Researcher: The target is a GIY-YIG nuclease family protein from Ramlibacter sp. WS9: MASVTPYWLYLLECEGGVYYAGIALDVEQRFFQHVFGLGAKFTRSRPPLRVLAAREYLSKGDALRAELRLKALPRSSKLGFFEVEAKTRLA

The starting minibinder is: SPKVTLEEIARVGKEVREKYGDKVSEEDLEEIVANALKFLKEAGGDLKAWIEKLVEYAKKSPLREPVEFFVERLAEYLPRREAEELLKKLLQ

This is the structural model for those sequences.
């Protein structure tokens, strides 16, 4: 059985206090790319200042679905997305 | 020796973009960044070790000037004597 490649969902704070969300195999590498203007069009004009949060998912598909949910949230709720515990299941 | 932080990288990277963003092609910048990241991982995030690898890269690269600037800015996060020792290697 072929192994599944984990992906990370991450949230950046950029200049101007705006957030940028993305997915990556390696968040530090992706942050480095954004810093030098090699990431996304958005971050070329608004350089990143820091990584606010990151969360690992089992696959690229899982990370993409999570990214869609995160992007649909208002700014004030985005950090909370990363703090939601997976233990919401009930006994 | 101290570990470099992502915030320090962001500050230095902004300075590099401000000084060399119009002077270095995107292809050349990709090469610098790819090598810098490779050396950071090899150094285990250690700032001094990373700068040592970057110095040797700068000496052999046609992109020496922008890499040398990057090294100089990173070295400001080291104690003064260590920074001076590493920067002298650029003159060798």
């Amino acid at each position: 059985m072929a192994s599944v490649t984990p992906y990370w969902l991450y949230l950046l704070e950029c200049e101007g206090g705006v957030y940028y969300a993305g997915i990556a195999l390696d968040v530090e590498q992706r942050f480095f790319q954004h810093v030098f203007g090699l990431g996304a069009k958005f971050t070329r004009s608004r350089p990143p200042l820091r990584v606010l949060a990151a969360r690992e998912y089992l696959s690229k598909g899982d990370a993409l679905r999570a990214e869609l949910r995160l992007k649909a949230l208002p700014r004030s709720s985005k950090l909370g997305f990363f703090e939601v515990e997976a233990k919401t299941r009930l006994a | 020796s101290p570990k470099v932080t992502l915030e320090e990288i962001a500050r230095v990277g902004k300075e590099v973009r401000e000084k060399y963003g119009d002077k270095v092609s995107e292809e050349d910048l990709e090469e610098i960044v790819a090598n810098a990241l490779k050396f950071l991982k090899e150094a285990g995030g250690d700032l001094k070790a990373w700068i040592e690898k970057l110095v040797e890269y700068a000496k052999k690269s046609p992109l020496r000037e922008p890499v040398e600037f990057f090294v100089e800015r990173l070295a400001e996060y080291l104690p003064r004597r260590e920074a001076e020792e590493l920067l002298k290697k650029l003159l060798q």

Modeller: All structures and binding effects here are computed, not measured.

Researcher: With p.Lys14Asn and p.Leu29His in the binder, is binding tightened or loosened?

Modeller: Greatly loosened, the prediction says. Lys14 forms a salt bridge with target Glu15, and Leu29 rests on target Phe36 and Leu38. The variant has no reliable docked position, so its contacts are unknown, and the starting design remains the template.

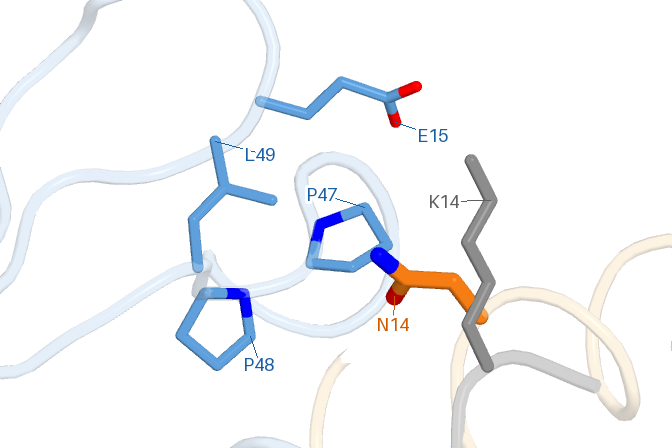
Binder p.Lys14Asn near target Glu15 and Pro47, with the old side chain gray, the new one orange and target residues blue. Throughout, dashed lines are the polar contacts of just the one model drawn; the text counts only contacts that most of the models share.

Researcher: What happens to affinity with p.Lys14Met and p.Arg17Val?

Modeller: Predicted affinity falls. Met14 trades the salt bridge for contact with target Pro47 and Leu49. Val17 still meets target Phe36, but cannot make arginine's hydrogen bonds to the backbone of target Val35 and Arg44. Nonpolar contact apparently fails to repay those losses.

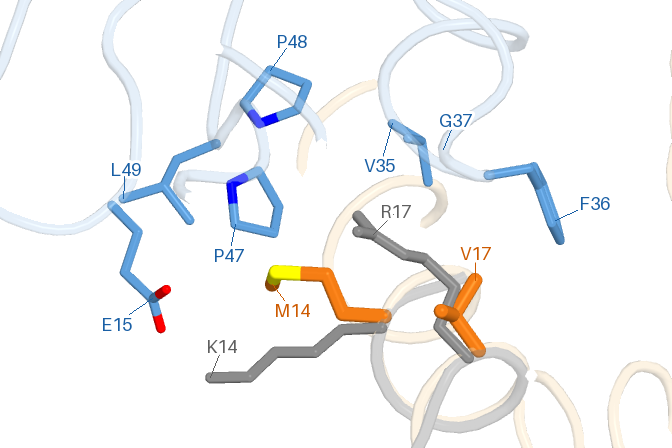
Binder p.Arg17Val and p.Lys14Met near target Glu15, Val35, Phe36 and Pro47.

Researcher: Would you keep the variant with p.Ala36Met and p.Leu37Phe, or drop it?

Modeller: Keep it as the new template; predicted binding improves. Both second-helix positions still touch target Phe32, and Phe37 adds target Glu28 while retaining Gln29. Binder Lys41 switches its salt bridge from target Asp26 to Glu28. Larger hydrophobic side chains may cover Phe32 better, though neither mutation can be credited alone.

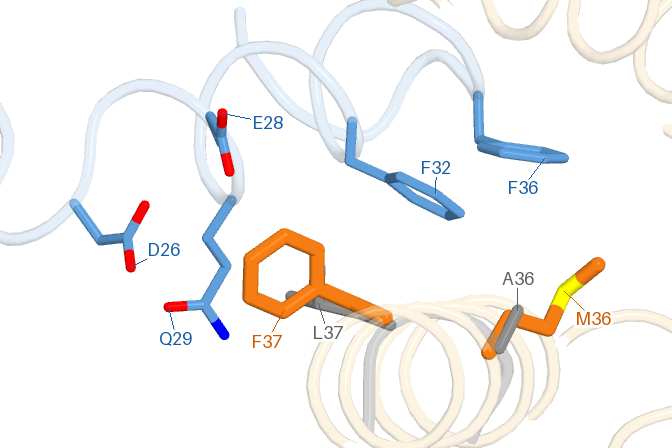
Binder p.Leu37Phe and p.Ala36Met near target Glu28, Gln29 and Phe32.

Researcher: Would p.Glu30Asp and p.Phe70Tyr compromise the binder's hold?

Modeller: Yes, a weaker hold is predicted. Position 30 still touches target Leu38, and position 70, in the fourth helix, still touches target Phe36. The contacts don't explain the decline.

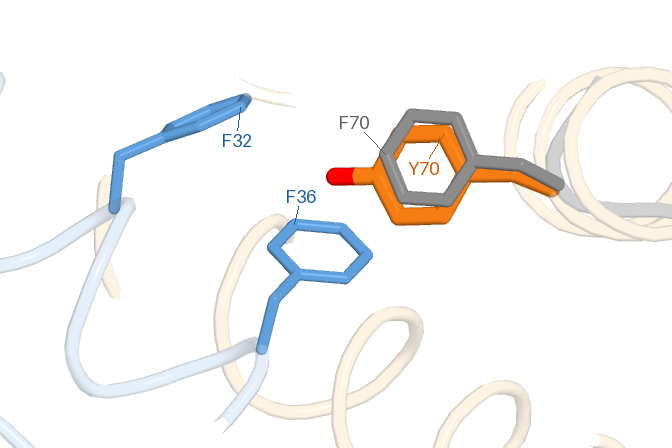
Binder p.Phe70Tyr beside target Phe32 and Phe36.

Researcher: How would p.Glu7Asn and p.Phe70Trp change the interaction?

Modeller: They are expected to weaken it sharply. Trp70 reaches target Phe32 as well as Phe36, but neutral Asn7 loses the salt bridge to target Arg50 and only grazes Leu49. The missing charge pair or the bulkier ring could be responsible.

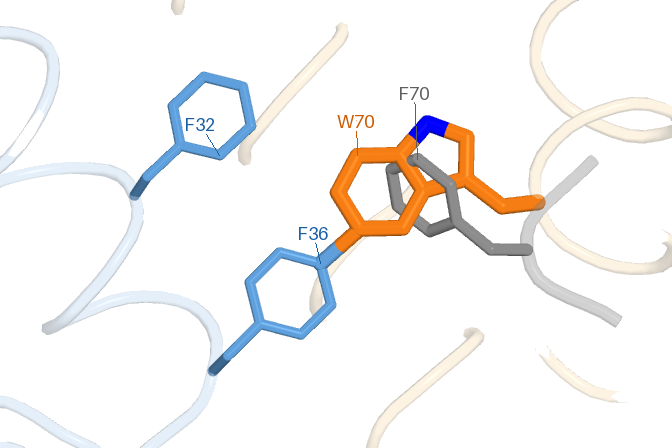
Binder p.Phe70Trp beside target Phe32 and Phe36.

Researcher: Does a variant with p.Glu7Arg, p.Phe37Lys and p.Leu40Met bind less or more avidly than the template?

Modeller: Far less avidly, as modelled, with no dependable binding arrangement. Judging from the template, Arg7 would face a like charge in target Arg50, and Lys37 would put a charge where a ring covers target Phe32. Met40's share is unknown.

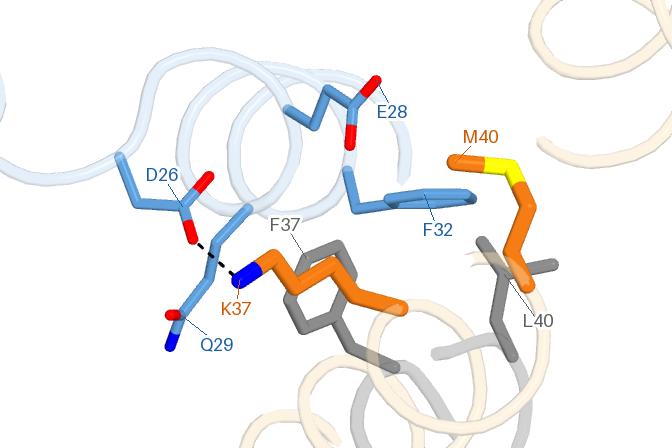
Binder p.Phe37Lys and p.Leu40Met near target Glu28, Gln29 and Phe32.

Researcher: Do p.Glu7Thr and p.Phe37Met tighten or loosen binding?

Modeller: They loosen it greatly in the model. Met37 keeps the ring's target neighbours, while binder Lys41 returns to target Asp26. Thr7 only brushes target Leu49 and Arg50, so the lost salt bridge is again a suspect.

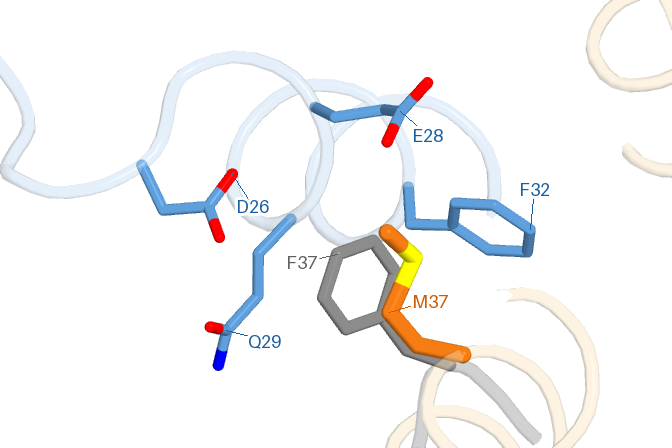
Binder p.Phe37Met near target Glu28, Gln29 and Phe32.

Researcher: What happens to affinity with p.Glu7Gly and p.Ile9Leu?

Modeller: Computed affinity falls steeply. Leu9 adds target Phe31 and Val35 to its Phe32 contact, but Gly7 makes no lasting contact, and binder Ala10 leaves target Phe31. Glycine may also destabilize the first helix. Every Glu7 replacement has fared badly, though always alongside other mutations.

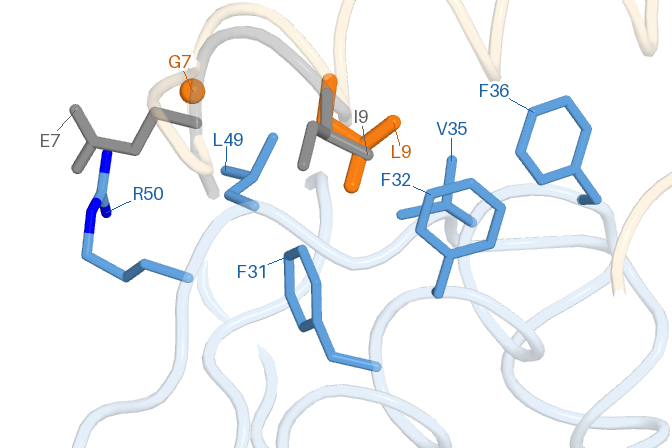
Binder p.Ile9Leu and p.Glu7Gly near target Phe31, Phe32, Val35 and Arg50.

Researcher: Would you keep or drop p.Lys14Gln with p.Leu29His?

Modeller: Drop it; predicted binding suffers badly. Gln14 and His29 hydrogen-bond to the backbone of target Pro48 and Phe36, respectively, but the bridge to target Glu15 is gone, and a polar ring replaces leucine against target Leu38. As in the first round, either loss could matter.

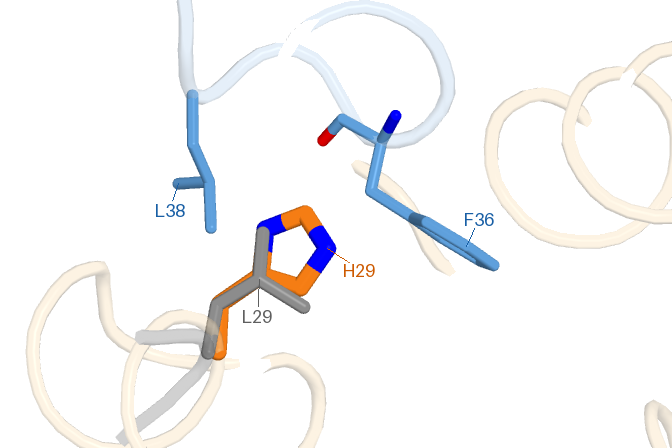
Binder p.Leu29His beside target Phe36 and Leu38.

Researcher: Would p.Arg17Thr and p.Leu40Ile compromise the hold?

Modeller: Yes, according to the prediction. Ile40 stays on target Phe32, but Thr17 scarcely reaches target Val35 and Phe36 and loses the backbone hydrogen bonds. Like valine, it is probably too short to stand in for arginine.

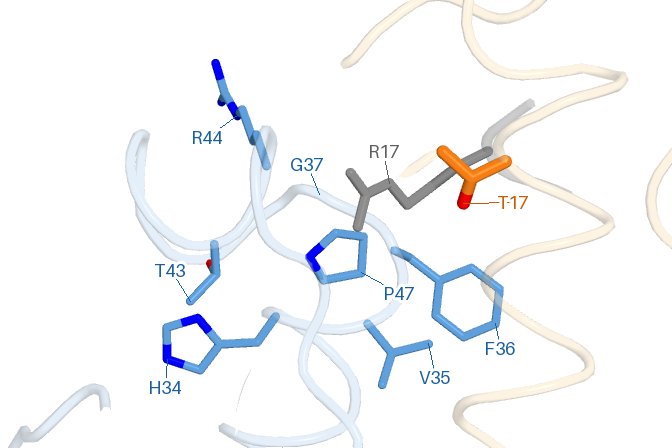
Binder p.Arg17Thr near target Val35, Phe36 and Arg44.

Researcher: How would p.Val33Met and p.Leu40Lys change the interaction?

Modeller: They are predicted to weaken it. Met33 keeps valine's target partners, including Phe32, Phe36 and Leu38, and Lys40 gains a salt bridge to target Glu28. The contacts give no clear cause, though a charge beside target Phe32 may be costly.

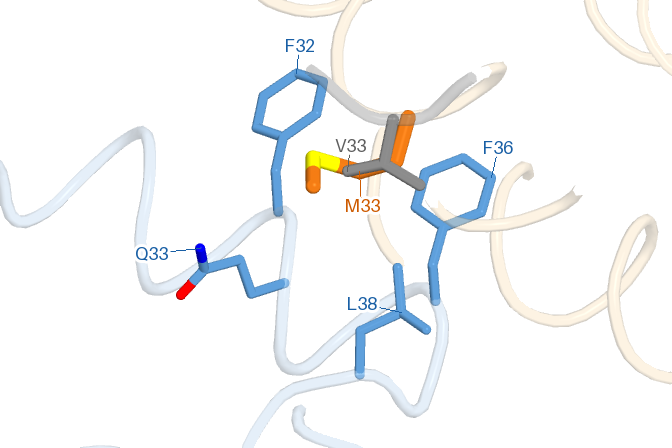
Binder p.Val33Met near target Phe32, Gln33, Phe36 and Leu38.

Researcher: Does a variant with p.Pro2Arg, p.Gly13Ala and p.Glu27Lys bind less or more avidly?

Modeller: More avidly, by prediction, and it becomes the template. Gly13 hardly meets target Val35 and Phe36, whereas alanine's methyl group settles against both and may steady the first helix. Binder Glu26 gains a bridge to target Arg44, while binder Arg17 loses its bond to target Val35. Positions 2 and 27 make no stable target contact, but indirect contributions remain possible.

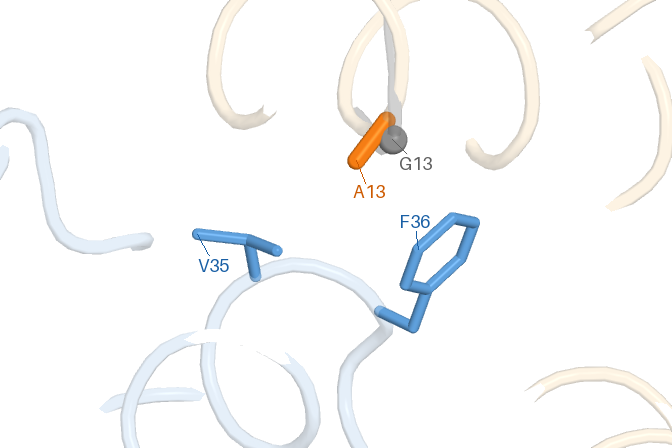
Binder p.Gly13Ala beside target Val35 and Phe36.

Researcher: With p.Glu26Met, p.Val33Lys and p.Phe37Tyr, is binding tightened or loosened?

Modeller: Much loosened, in the model. Tyr37 gains a hydrogen bond to target Asp26, but Met26 gives up the bridge to target Arg44. Lys33 puts a charge among target Phe32, Phe36 and Leu38, where shedding water is probably expensive.

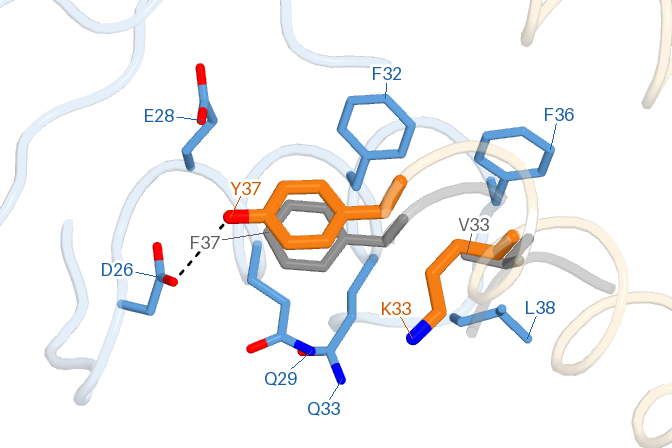
Binder p.Phe37Tyr and p.Val33Lys near target Asp26, Phe32, Phe36 and Leu38.

Researcher: What happens to affinity with p.Ala13Leu and p.Arg17Trp?

Modeller: Predicted affinity drops sharply, and no trustworthy complex emerges. These positions lie one helical turn apart, both facing target Phe36 in the template, so enlarging them may crowd that surface. Tryptophan also lacks arginine's flexible reach toward the backbone of target Arg44.

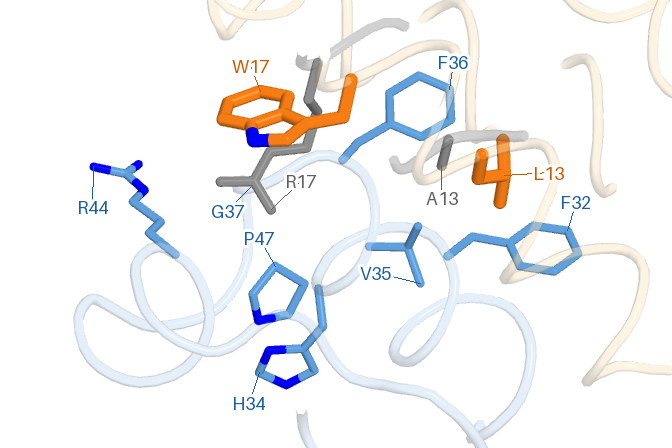
Binder p.Arg17Trp and p.Ala13Leu near target Val35, Phe36 and Arg44.

Researcher: Would you keep or drop p.Leu6Tyr with p.Arg17Asp?

Modeller: Drop it; computed binding is much poorer. Tyr6 extends from target Phe31 to Arg50 and Val51, but binder Ala10 loses that same Phe31. Short, acidic Asp17 only skims target Arg44, giving up the backbone bond and the contacts with target Phe36 and Gly37.

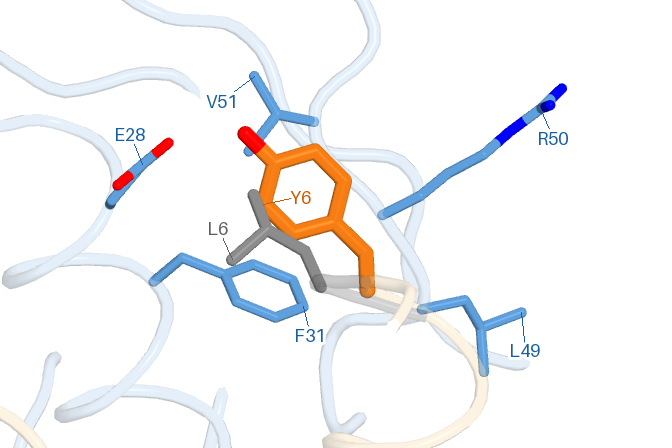
Binder p.Leu6Tyr near target Phe31, Arg50 and Val51.

Researcher: Would p.Val16Phe and p.Leu40Phe compromise the hold?

Modeller: Unlikely; it is predicted to tighten, making this the template. Phe16 meets target Phe36 and Phe40 meets target Phe32, as their predecessors did, but the rings plausibly offer broader surfaces. The pair gains even though binder Glu26 loses its bridge to target Arg44 and binder Met36 leaves target Phe32.

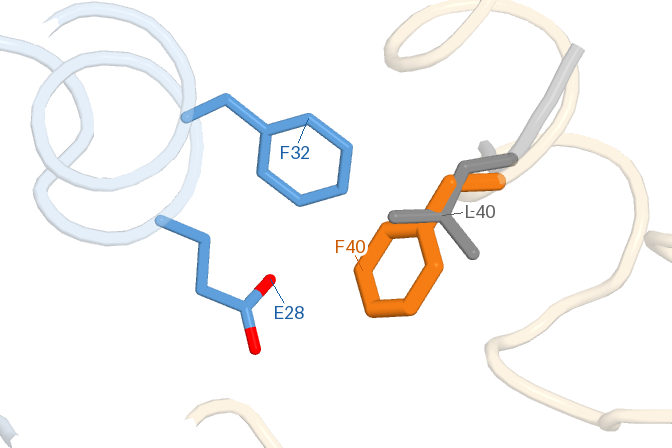
Binder p.Leu40Phe beside target Glu28 and Phe32.

Researcher: How would p.Ile9Met and p.Ala49Leu change the interaction?

Modeller: The model says they weaken it. Met9 adds target Phe31 and Val35 to Phe32, much as leucine did, while position 49, in the third helix, stays off the target. The contacts leave the decline unexplained.

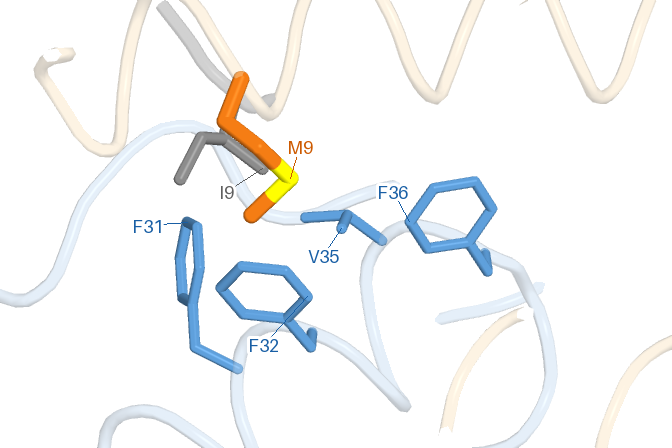
Binder p.Ile9Met near target Phe31, Phe32 and Val35.

Researcher: Does a variant with p.Ala13Ile and p.Lys41Asn bind less or more avidly?

Modeller: Far less avidly, by prediction. Ile13 still touches target Val35 and Phe36, but binder Phe16 and Arg17 no longer rest on that ring, and binder Lys14 loses target Glu15, suggesting that the bulk displaces the helix. Asn41 also swaps the bridge to target Glu28 for a hydrogen bond to Gln29.

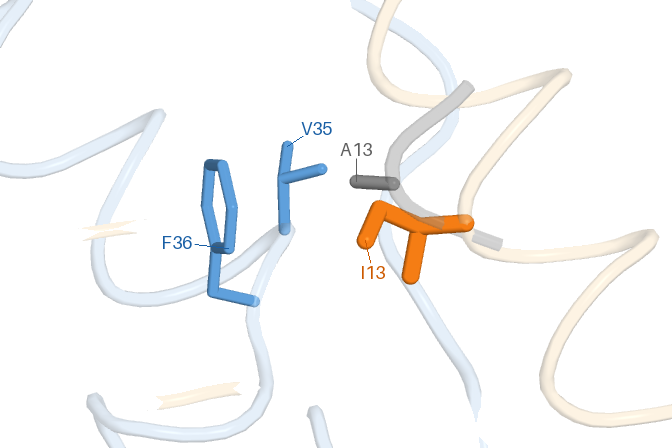
Binder p.Ala13Ile beside target Val35 and Phe36.

Researcher: Which design is best overall?

Modeller: The one carrying p.Pro2Arg, p.Gly13Ala, p.Val16Phe, p.Glu27Lys, p.Ala36Met, p.Leu37Phe and p.Leu40Phe. It is predicted to bind far better than the start, with a confidently modelled interface. Its sequence is: SRKVTLEEIARVAKEFREKYGDKVSEKDLEEIVANMFKFFKEAGGDLKAWIEKLVEYAKKSPLREPVEFFVERLAEYLPRREAEELLKKLLQ

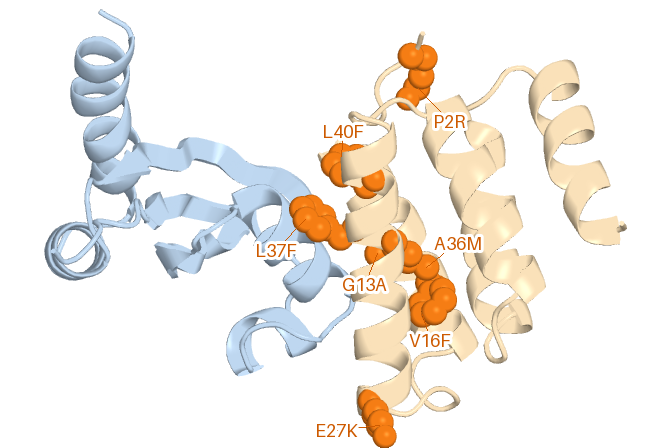
The final complex, with the target pale blue, the binder pale orange and side chains that differ from the start as orange spheres.

Researcher: What does this target want from a binder?

Modeller: The predictions favor hydrophobic cover for target Phe31, Phe32, Phe36 and Leu38. On the binder, Leu6 and Ala10 meet the first of these; Ile9, Phe37, Phe40 and Trp50 meet the second; and Phe16, Leu29, Met36 and Phe70 meet the third. Binder Val33 spans the last three, and position 13 appears to suit a small alanine.

Around that patch, they favor long, charged binder residues: Glu7 beside target Arg50, Lys14 paired with target Glu15, Lys41 with target Glu28, and Arg17 reaching the backbone of target Arg44.

They argue against replacing those residues, adding bulk at binder position 13, or placing charged or polar side chains at 29, 33, 37 and 40. Extra contacts alone do not ensure better predicted binding, and because every round combines mutations, each single-position preference remains an inference.